# Reading a nanobody interface, one round at a time

The target is a DUF3783 domain-containing protein from Robinsoniella, and the binder is a nanobody. No binding was measured for anything here: the structures and the effects of every mutation are computed predictions.

Target, numbered from 1 along the chain shown: MKSSTCVLLYGLKDTPKGEKVKAVLKKMGIEAKDIPLEEYYQPIGLLAGIPGFQKEERKYTGGGFPDEMMVMHLNSSQVDALLARFRQEGVERIDLKAIITEFNRSWNSLQLYLELHKEHETMTRRNP

Starting nanobody, numbered from 1 in the same way, not by an antibody scheme: QVQLQESGGGLVQAGGSLRLSCAVSGSVSSIRGVGWYRQAPGKQREFVASITSGGGIHYRDSVKGRFTISRDNAKNTVYLQMNSLKPEDTAVYYCNAIENLFRLSEGNDDYWGQGTQVTVSS

Folding the sequences together gives this model.
Amino acid sequence: MKSSTCVLLYGLKDTPKGEKVKAVLKKMGIEAKDIPLEEYYQPIGLLAGIPGFQKEERKYTGGGFPDEMMVMHLNSSQVDALLARFRQEGVERIDLKAIITEFNRSWNSLQLYLELHKEHETMTRRNP
Amino acid sequence: QVQLQESGGGLVQAGGSLRLSCAVSGSVSSIRGVGWYRQAPGKQREFVASITSGGGIHYRDSVKGRFTISRDNAKNTVYLQMNSLKPEDTAVYYCNAIENLFRLSEGNDDYWGQGTQVTVSS
């Protein structure tokens, strides 16, 4: 059953890079979802199709993120395979990447972005 | 190497309040997030609230506005203030600490306490 895997994409819709990303995901049988701004208040678990989440009635009306982000409902080996495939097919690096976990699946996209961006900045300073 | 001890559970009437504590000891500097989960008999464990080392806070929708998560870094303790309690809040509450928010780093480090019972009578 492939219905339990997907990748949520931010800031990649209607871009050449986003089309390459989606082409790779399609070849691997992984559903790709470009997340529209109005859905940014939804739990990321809900966006990924994980059961047990209530839909948030509020619609986000702010701006998008200044960075691309890729949020993966995949296990670790699938993520490794995906990233290797991106390298093989010349897909440019996406810096902000996260696996959906039990801890973070209840966060919305705004909350996830803030935490992931902070972690990425910390890692960049340690490994300049 | 991280230990979690929950306390503060008990029996309370509907509409009442309780404050749960999760004391974190051991290698506490490695912890990136602490969460509260609950499990009623015969049901799956469900998320309640979380707080990250960066200060991010999130709640399950059914408790938002009634529960508040907070942290005292001097005591290495995370609190869950539970107000306006309802019988459906009855469960064993567990504290969870994790070292990896996004699982793209090494370390498979979920730590759990033994739980504290919360019973809300009607």
């Amino acid at each position: 059953m492939k219905s339990s895997t997907c990748v949520l994409l931010y800031g990649l819709k209607d871009t050449p890079k986003g089309e390459k990303v989606k082409a790779v995901l399609k070849k691997m049988g992984i559903e790709a979802k470009d997340i529209p701004l109005e859905e940014y208040y939804q739990p990321i678990g809900l966006l990924a199709g994980i059961p047990g989440f209530q839909k948030e009635e509020r619609k986000y009306t702010g701006g998008g993120f200044p960075d691309e982000m890729m949020v993966m409902h995949l296990n670790s080996s699938q993520v490794d395979a995906l990233l290797a495939r991106f390298r093989q097919e010349g897909v440019e690096r996406i810096d902000l990447k996260a696996i959906i976990t039990e801890f973070n699946r209840s966060w919305n996209s705004l909350q996830l972005y803030l935490e992931l961006h902070k972690e990425h900045e910390t890692m960049t300073r340690r490994n300049p | 190497q991280v230990q979690l001890q929950e306390s503060g559970g008990g029996l309370v009437q509907a509409g009442g309040s309780l404050r749960l504590s999760c004391a974190v000891s051991g290698s506490v500097s490695s912890i990136r997030g602490v969460g509260w989960y609950r499990q009623a008999p015969g049901k799956q464990r469900e998320f309640v609230a979380s707080i990250t080392s960066g200060g991010g806070i999130h709640y399950r929708d059914s408790v938002k506005g009634r529960f508040t998560i907070s942290r005292d870094n001097a005591k290495n303790t995370v609190y869950l203030q539970m107000n306006s309690l309802k019988p459906e809040d009855t469960a064993v509450y567990y504290c969870n600490a994790i070292e990896n928010l996004f699982r793209l780093s090494e370390g498979n480090d979920d730590y759990w306490g033994q739980g504290t019972q919360v019973t809300v009578s009607s």

## 1. Thr52 to Gln, Arg103 to Lys

Q: Thr52, in CDR2, packs against target Trp107 and Glu115 and hydrogen-bonds to Glu115. Arg103, in CDR3, lies against target Ile99 and Thr101. What happens with Thr52 to Gln and Arg103 to Lys?

A: The modelled interface deteriorates badly, so the starting nanobody remains the working design. The new contacts can't be placed with confidence. Lys keeps Arg's positive charge, while Gln is longer than Thr and may not fit the same space. The pair was tried only together, so the blame can't be divided.

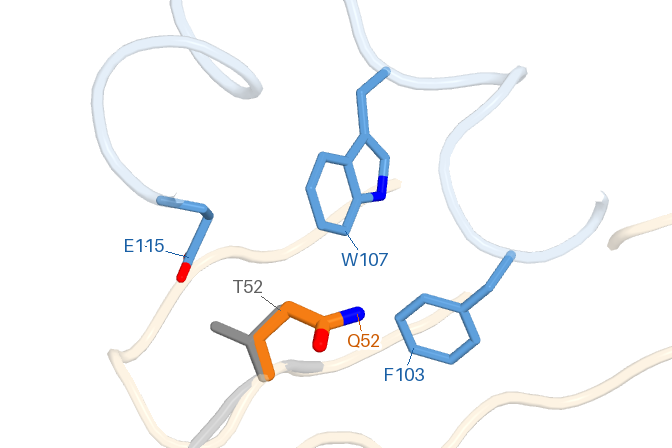
Thr52 to Gln near target Phe103, Trp107 and Glu115, with the old side chain in gray, the new one in orange and the target in blue. Dashes in these pictures mark polar contacts in a single prediction; a bond that most other predictions lack is treated as absent in the text.

## 2. Phe102 to Gln, Leu104 to Met

Q: Phe102, in CDR3, packs against target Ala98, Trp107, Leu112, Glu115, Leu116 and Glu119, and its backbone pairs with that of Ile99. Leu104 touches target Lys97 and Ile99. How do Phe102 to Gln and Leu104 to Met fare?

A: This round is predicted to be harmful, and neither mutation is kept. The model gives no reliable new contacts. Leu to Met swaps one greasy side chain for another, but Gln brings a polar group to a largely greasy patch and lacks Phe's ring, which is a likely part of the cost.

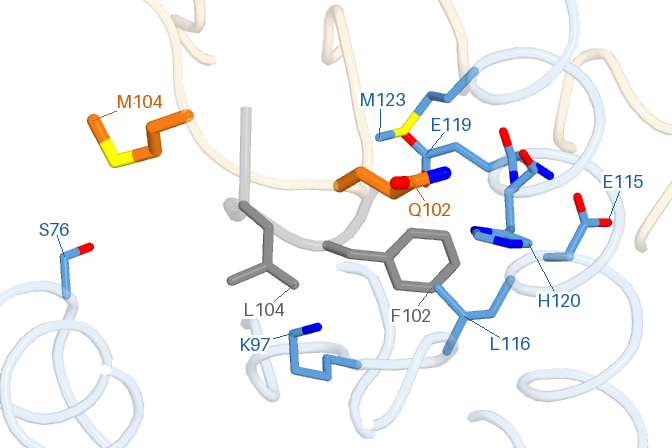
Phe102 to Gln and Leu104 to Met, laid onto the earlier pose near target Lys97, Glu115, Leu116 and Glu119.

## 3. Ser50 to Val, His58 to Asn

Q: Both residues are in CDR2. Ser50 packs against target Phe103; His58 packs against Trp107 and Gln111 and hydrogen-bonds to Gln111. What do Ser50 to Val and His58 to Asn do?

A: The modelled interface is much worse, and the working design is unchanged. Where the new side chains would settle is uncertain. Val should be at ease beside Phe103, and Asn can still hydrogen-bond, so simple chemistry doesn't explain the size of the drop.

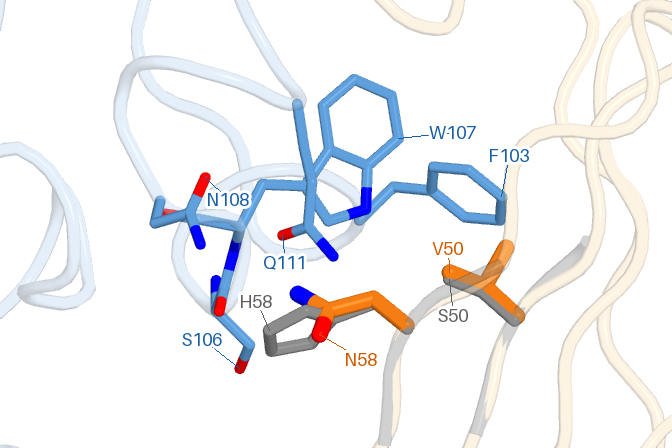
Ser50 to Val and His58 to Asn, laid onto the earlier pose near target Phe103, Trp107 and Gln111.

## 4. Gly56 to Lys, His58 to Asn, Arg103 to Thr

Q: Gly56, in CDR2, uses its backbone to hydrogen-bond to target Glu115. His58 contacts Trp107 and Gln111, and Arg103 contacts Ile99 and Thr101. What if they become Lys, Asn and Thr?

A: The trio is predicted to be very harmful and is dropped. Its contacts are too uncertain to read. A positive Lys near negative Glu115 looks sensible on paper, so charge alone doesn't account for the result, and three simultaneous changes hide which one matters most.

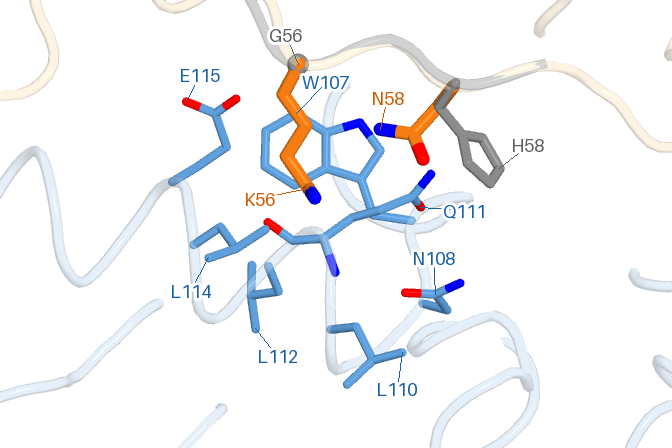
Gly56 to Lys and His58 to Asn, laid onto the earlier pose near target Trp107, Gln111 and Glu115.

## 5. Ile51 to Trp, Ser53 to Asp

Q: Ile51, in CDR2, only grazes target Phe103, and nearby Ser53 has no lasting contact with the target. Is there room for Ile51 to Trp and Ser53 to Asp?

A: Apparently not: the modelled interface deteriorates sharply, and the working design stands. No firm contacts can be assigned to either newcomer. Trp is much bulkier than Ile, so crowding at position 51 is a plausible cause, though Asp53 came along with it.

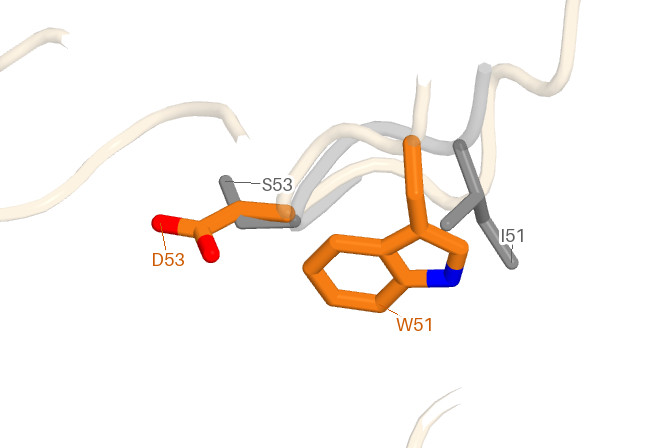
Ile51 to Trp and Ser53 to Asp, with no target residue close enough to be drawn.

## 6. Gly35 to Arg, His58 to Asn

Q: Gly35, in CDR1, has only a marginal contact with target Phe103, while His58 packs against Trp107 and Gln111 and hydrogen-bonds to Gln111. What follows from Gly35 to Arg and His58 to Asn?

A: A large predicted loss, so both residues revert. The model doesn't settle on a trustworthy arrangement. Gly has no side chain and Arg has a long, charged one, so position 35 may simply lack the space, but Asn58 could share the blame.

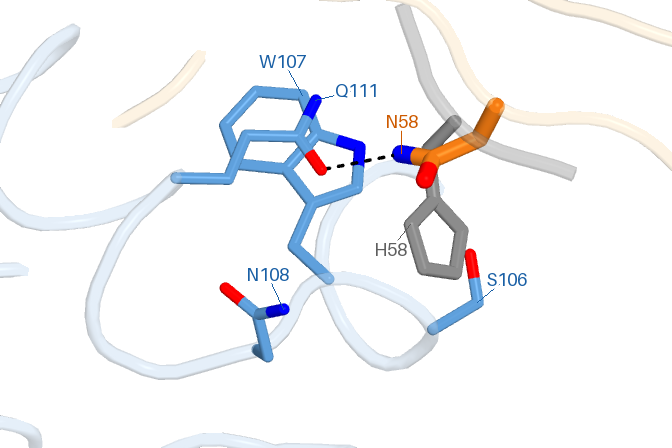
His58 to Asn near target Ser106, Trp107 and Gln111.

## 7. Gly54 to Ser, Gly56 to Leu

Q: Two CDR2 glycines change. Gly54 scarcely meets target Lys118, and Gly56 hydrogen-bonds to Glu115 through its backbone. What do Gly54 to Ser and Gly56 to Leu offer?

A: The modelled interface improves, and both mutations join the working design. Ser54 now hydrogen-bonds to Glu115, while Leu56 gives up the backbone bond and packs against Trp107 and Gln111. Elsewhere, Leu104 loses its contact with Lys97. A greasy side chain against Trp107 is a likely benefit, with Ser54 possibly contributing too.

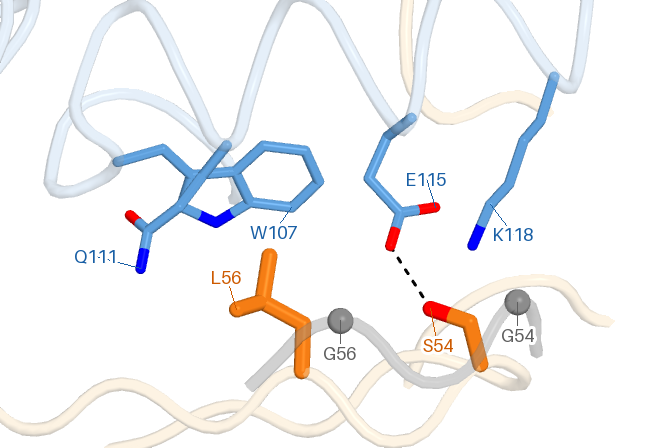
Gly54 to Ser and Gly56 to Leu near target Trp107, Gln111, Glu115 and Lys118.

## 8. Leu56 to Glu, Asn96 to Ala

Q: Leu56 now packs against target Trp107 and Gln111. Asn96, at the start of CDR3, just brushes Phe103. How does the working design take Leu56 to Glu and Asn96 to Ala?

A: Poorly: this round is predicted to be very harmful, and Leu56 and Asn96 stay. The new contacts are unclear. Glu replaces a greasy side chain with a negative one in a region that already holds the target's negative Glu115, so repulsion probably contributes.

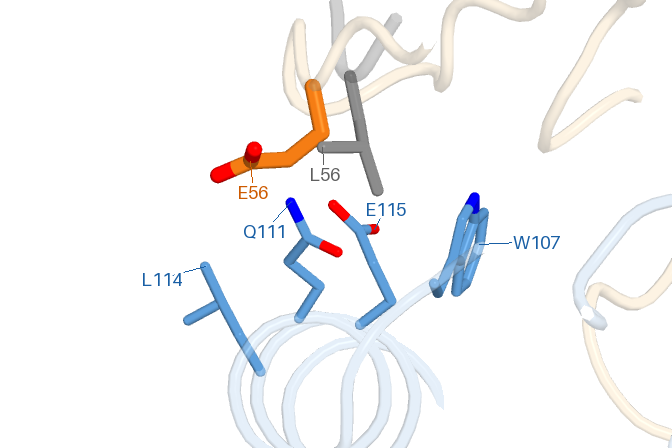
Leu56 to Glu near target Trp107, Gln111 and Glu115.

## 9. Ser50 to Ala, Leu56 to Phe, Phe102 to Tyr

Q: Ser50 packs against target Phe103, Leu56 against Trp107 and Gln111, and Phe102 against Ala98, Leu112, Glu115, Leu116 and Glu119. What if they become Ala, Phe and Tyr?

A: The modelled interface falls far behind the working design, which is retained. No dependable contacts emerge. Tyr keeps the ring but adds a polar hydroxyl, which may sit badly among Ala98, Leu112 and Leu116. With three contact residues altered at once, that remains a guess.

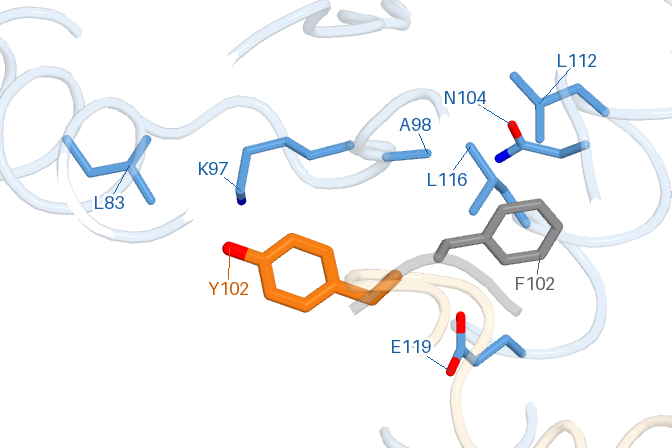
Phe102 to Tyr near target Ala98, Leu112, Leu116 and Glu119.

## 10. Leu104 to Glu, Ser105 to Pro

Q: In CDR3, Leu104 packs against target Thr101 and Ser105 against Ser76. What is the effect of Leu104 to Glu and Ser105 to Pro?

A: The pair is predicted to be helpful and is carried forward. Glu104 still lies against Thr101, but Pro105 no longer has a stable contact with the target. Nothing in these contacts explains the gain, and the two mutations can't be credited separately.

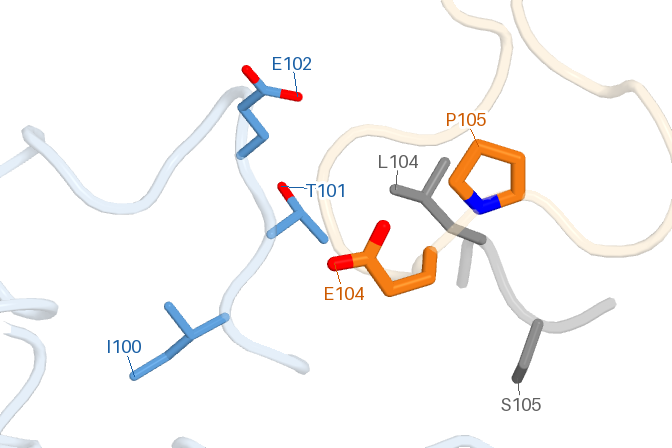
Leu104 to Glu and Ser105 to Pro, with the old binder laid onto the new pose near target Ile100, Thr101 and Glu102.

## 11. Val34 to Thr, Asn100 to Ser

Q: Val34, in CDR1, has a slight contact with target Phe103; Asn100, in CDR3, has no persistent one. Do Val34 to Thr and Asn100 to Ser matter?

A: They do, for the worse: the modelled interface deteriorates, and neither is adopted. Thr34 still only skims Phe103, Ser100 remains without a contact, and Phe102 even gains packing against Trp107. The contacts therefore leave the loss unexplained.

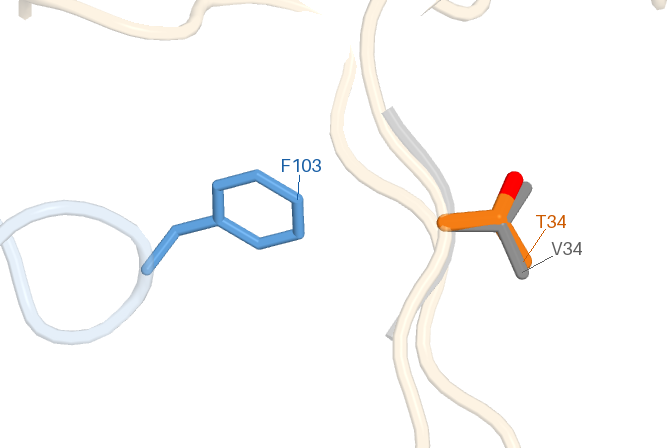
Val34 to Thr near target Phe103.

## 12. Ser30 to Ile, Ser53 to Asn, His58 to Ser

Q: Ser30, in CDR1, and Ser53, in CDR2, have no steady contact with the target. In the working design, His58 packs against Ser106 and Trp107 and hydrogen-bonds to the backbone of Ser106. What do Ile30, Asn53 and Ser58 bring?

A: The modelled interface improves, and all three enter the working design. The whole pose shifts. Ser58 packs against Phe103 and hydrogen-bonds to its backbone and to Ser106. Phe47 gains contacts with Glu102 and Phe103, while Thr52 loses its hydrogen bond to Glu115. The smaller Ser58 may allow this resettling; Ile30 and Asn53 still touch nothing steadily.

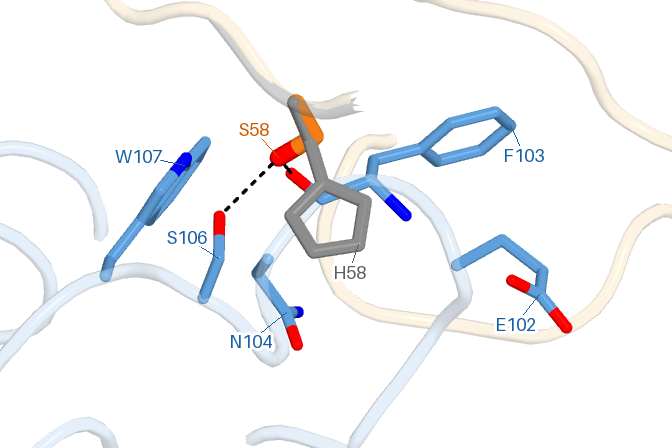
His58 to Ser, with the old binder laid onto the new pose near target Phe103, Ser106 and Trp107.

## 13. Val34 to Thr, Asn100 to Ser, in the new context

Q: After that shift, Val34 has no steady contact with the target and Asn100 grazes Phe103. Does the pair from round 11 behave differently now?

A: It is predicted to be very harmful, and the working design holds. Ser100 gains a hydrogen bond to target Glu119, yet the pose moves again and Ser58 loses its packing and hydrogen bond to Phe103. Those losses may outweigh the new bond.

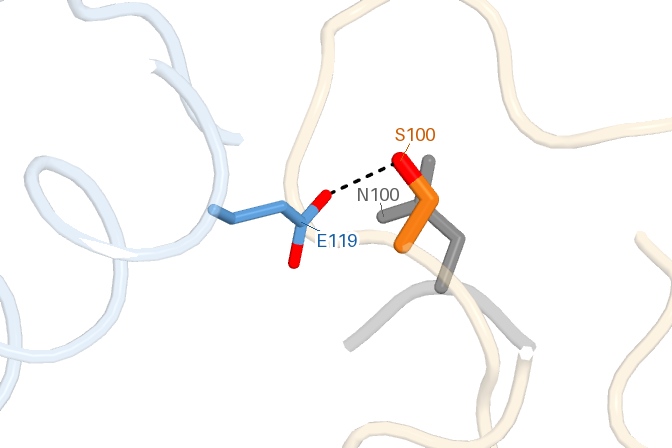
Asn100 to Ser near target Glu119.

## 14. Val34 to Thr, Asn100 to Ser, Asp109 to Asn

Q: The same two mutations return with Asp109 to Asn, late in CDR3, where Asp109 has no lasting contact with the target. Does the addition change the picture?

A: Hardly: the modelled interface is again far worse, and nothing is kept. Ser100 hydrogen-bonds to Glu119 and Asn109 touches nothing steadily. Ser58 once more loses Phe103, as does Phe47, which probably contributes to the drop.

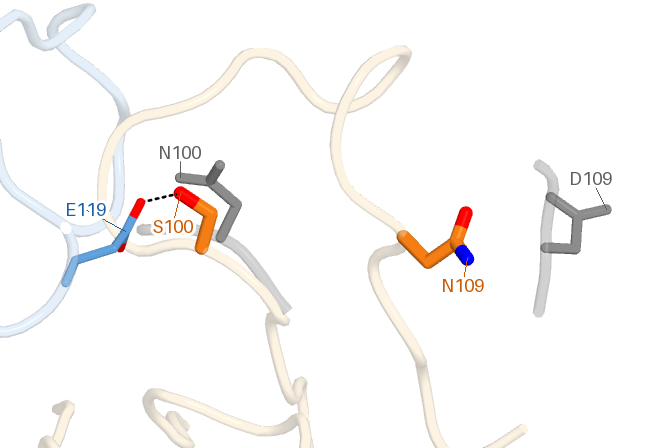
Asn100 to Ser and Asp109 to Asn near target Glu119.

## 15. Asp109 to Asn, Asp110 to Ser

Q: Neither Asp109 nor its neighbor Asp110 has a steady contact with the target. What happens when both negative charges go, through Asp109 to Asn and Asp110 to Ser?

A: The pair is predicted to be harmless, roughly level with the working design, which is left as it is. The new residues make no lasting contacts. Elsewhere, Thr52 regains its hydrogen bond to Glu115 while Phe47 loses Glu102 and Phe103, so gains and losses may balance.

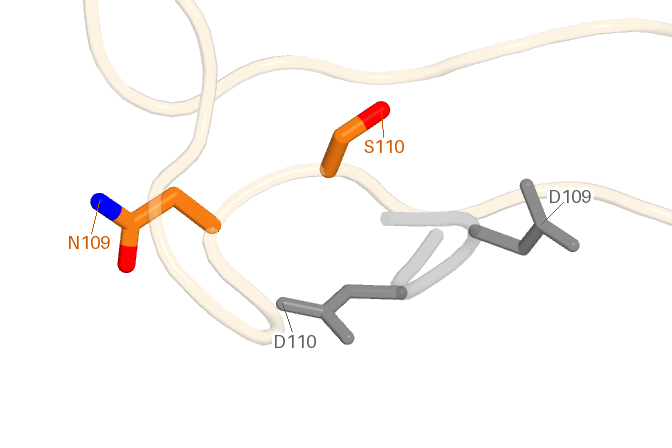
Asp109 to Asn and Asp110 to Ser, with the old binder laid onto the new pose and no target residue close enough to be drawn.

## 16. Ile57 to Thr, Asn100 to Ser

Q: Ile57, in CDR2, lightly touches target Ser106 and Trp107, and Asn100 grazes Phe103. How do Ile57 to Thr and Asn100 to Ser turn out?

A: This round is predicted to be harmful, and both are discarded. Thr57 keeps the same light touch and Ser100 hydrogen-bonds to Glu119, but Ser58 and Leu101 both lose their packing against Phe103. Less contact with that aromatic ring is a reasonable explanation.

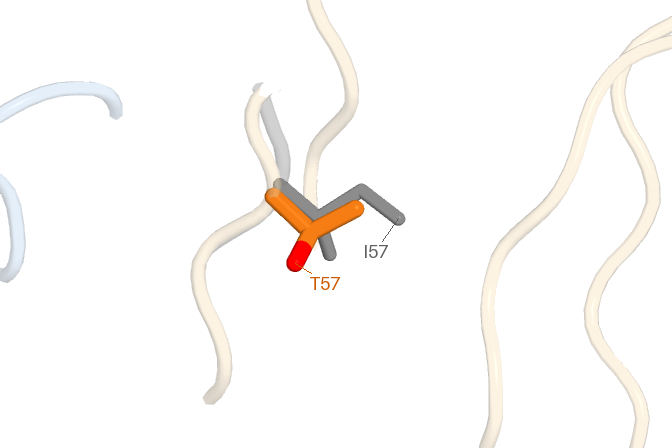
Ile57 to Thr, with no target residue close enough to be drawn.

## 17. Val34 to Thr, Ile98 to Val, Asn100 to Ser

Q: Ile98, in CDR3, packs against target Phe103. What if Ile98 to Val accompanies Val34 to Thr and Asn100 to Ser?

A: The modelled interface comes out about even, so the working design is not replaced. Val98 still packs against Phe103, as expected of a slightly smaller greasy side chain, and Ser100 hydrogen-bonds to Glu119. Ser58 and Leu101 again lose Phe103, so the contacts don't show why this trio avoids the earlier losses.

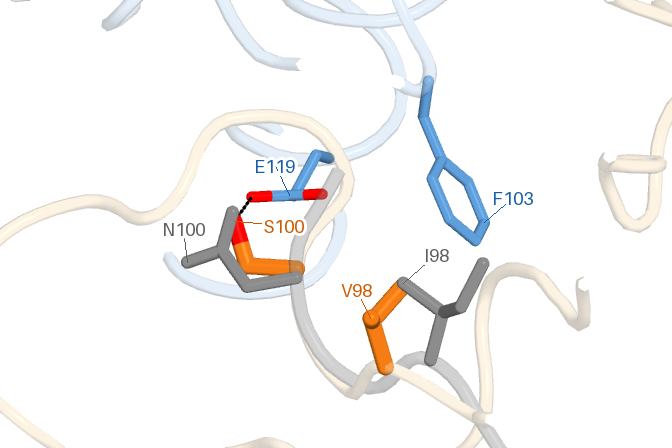
Ile98 to Val and Asn100 to Ser near target Phe103 and Glu119.

## The final design

The best design is the one standing after round 12. It carries Ser30 to Ile, Ser53 to Asn, Gly54 to Ser, Gly56 to Leu, His58 to Ser, Leu104 to Glu and Ser105 to Pro. It is predicted to be far better than the starting nanobody, though its modelled interface earns only moderate confidence.

Final nanobody: QVQLQESGGGLVQAGGSLRLSCAVSGSVSIIRGVGWYRQAPGKQREFVASITNSGLISYRDSVKGRFTISRDNAKNTVYLQMNSLKPEDTAVYYCNAIENLFREPEGNDDYWGQGTQVTVSS

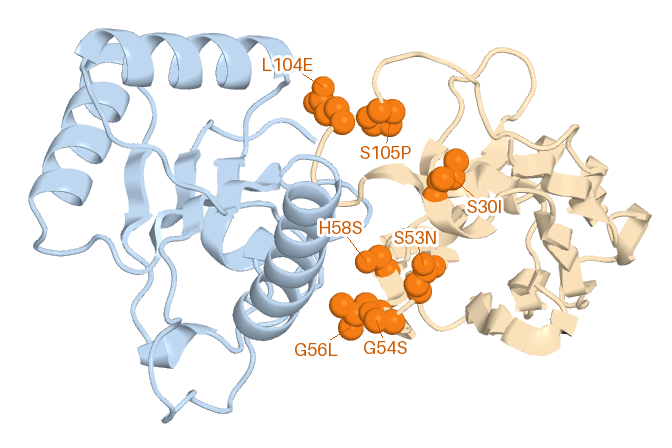
The whole final complex, with the target in pale blue, the binder in pale orange and the side chains that differ from the start as orange spheres.

## What this target wants from a binder

The predictions favor a greasy core. Phe102 sits among target Ala98, Trp107, Leu112 and Leu116, and the rounds that brought in Gln or Tyr there both did worse, though always with partners. Leu56 suits Trp107; Lys, Glu and Phe at that position all appeared in losing combinations. At 98, Ile packs against Phe103, and Val keeps that contact. Leu101 and Phe47 also meet Phe103, but neither was varied.

Around this core, small polar side chains fit well. Ser54 reaches Glu115, and Ser58 reaches Phe103's backbone and Ser106. Asn58 appeared only in losing sets, all tried before Leu56 arrived. Arg32, never varied, forms a modelled salt bridge with Glu119, a sensible match for an acidic patch.

The predictions advise against bulk at positions 35 and 51, and against a negative charge at 56, near Glu115. Ser100 is also doubtful: its new bond to Glu119 never came with a gain. A single added hydrogen bond is a poor guide if the contacts with Phe103 slip away.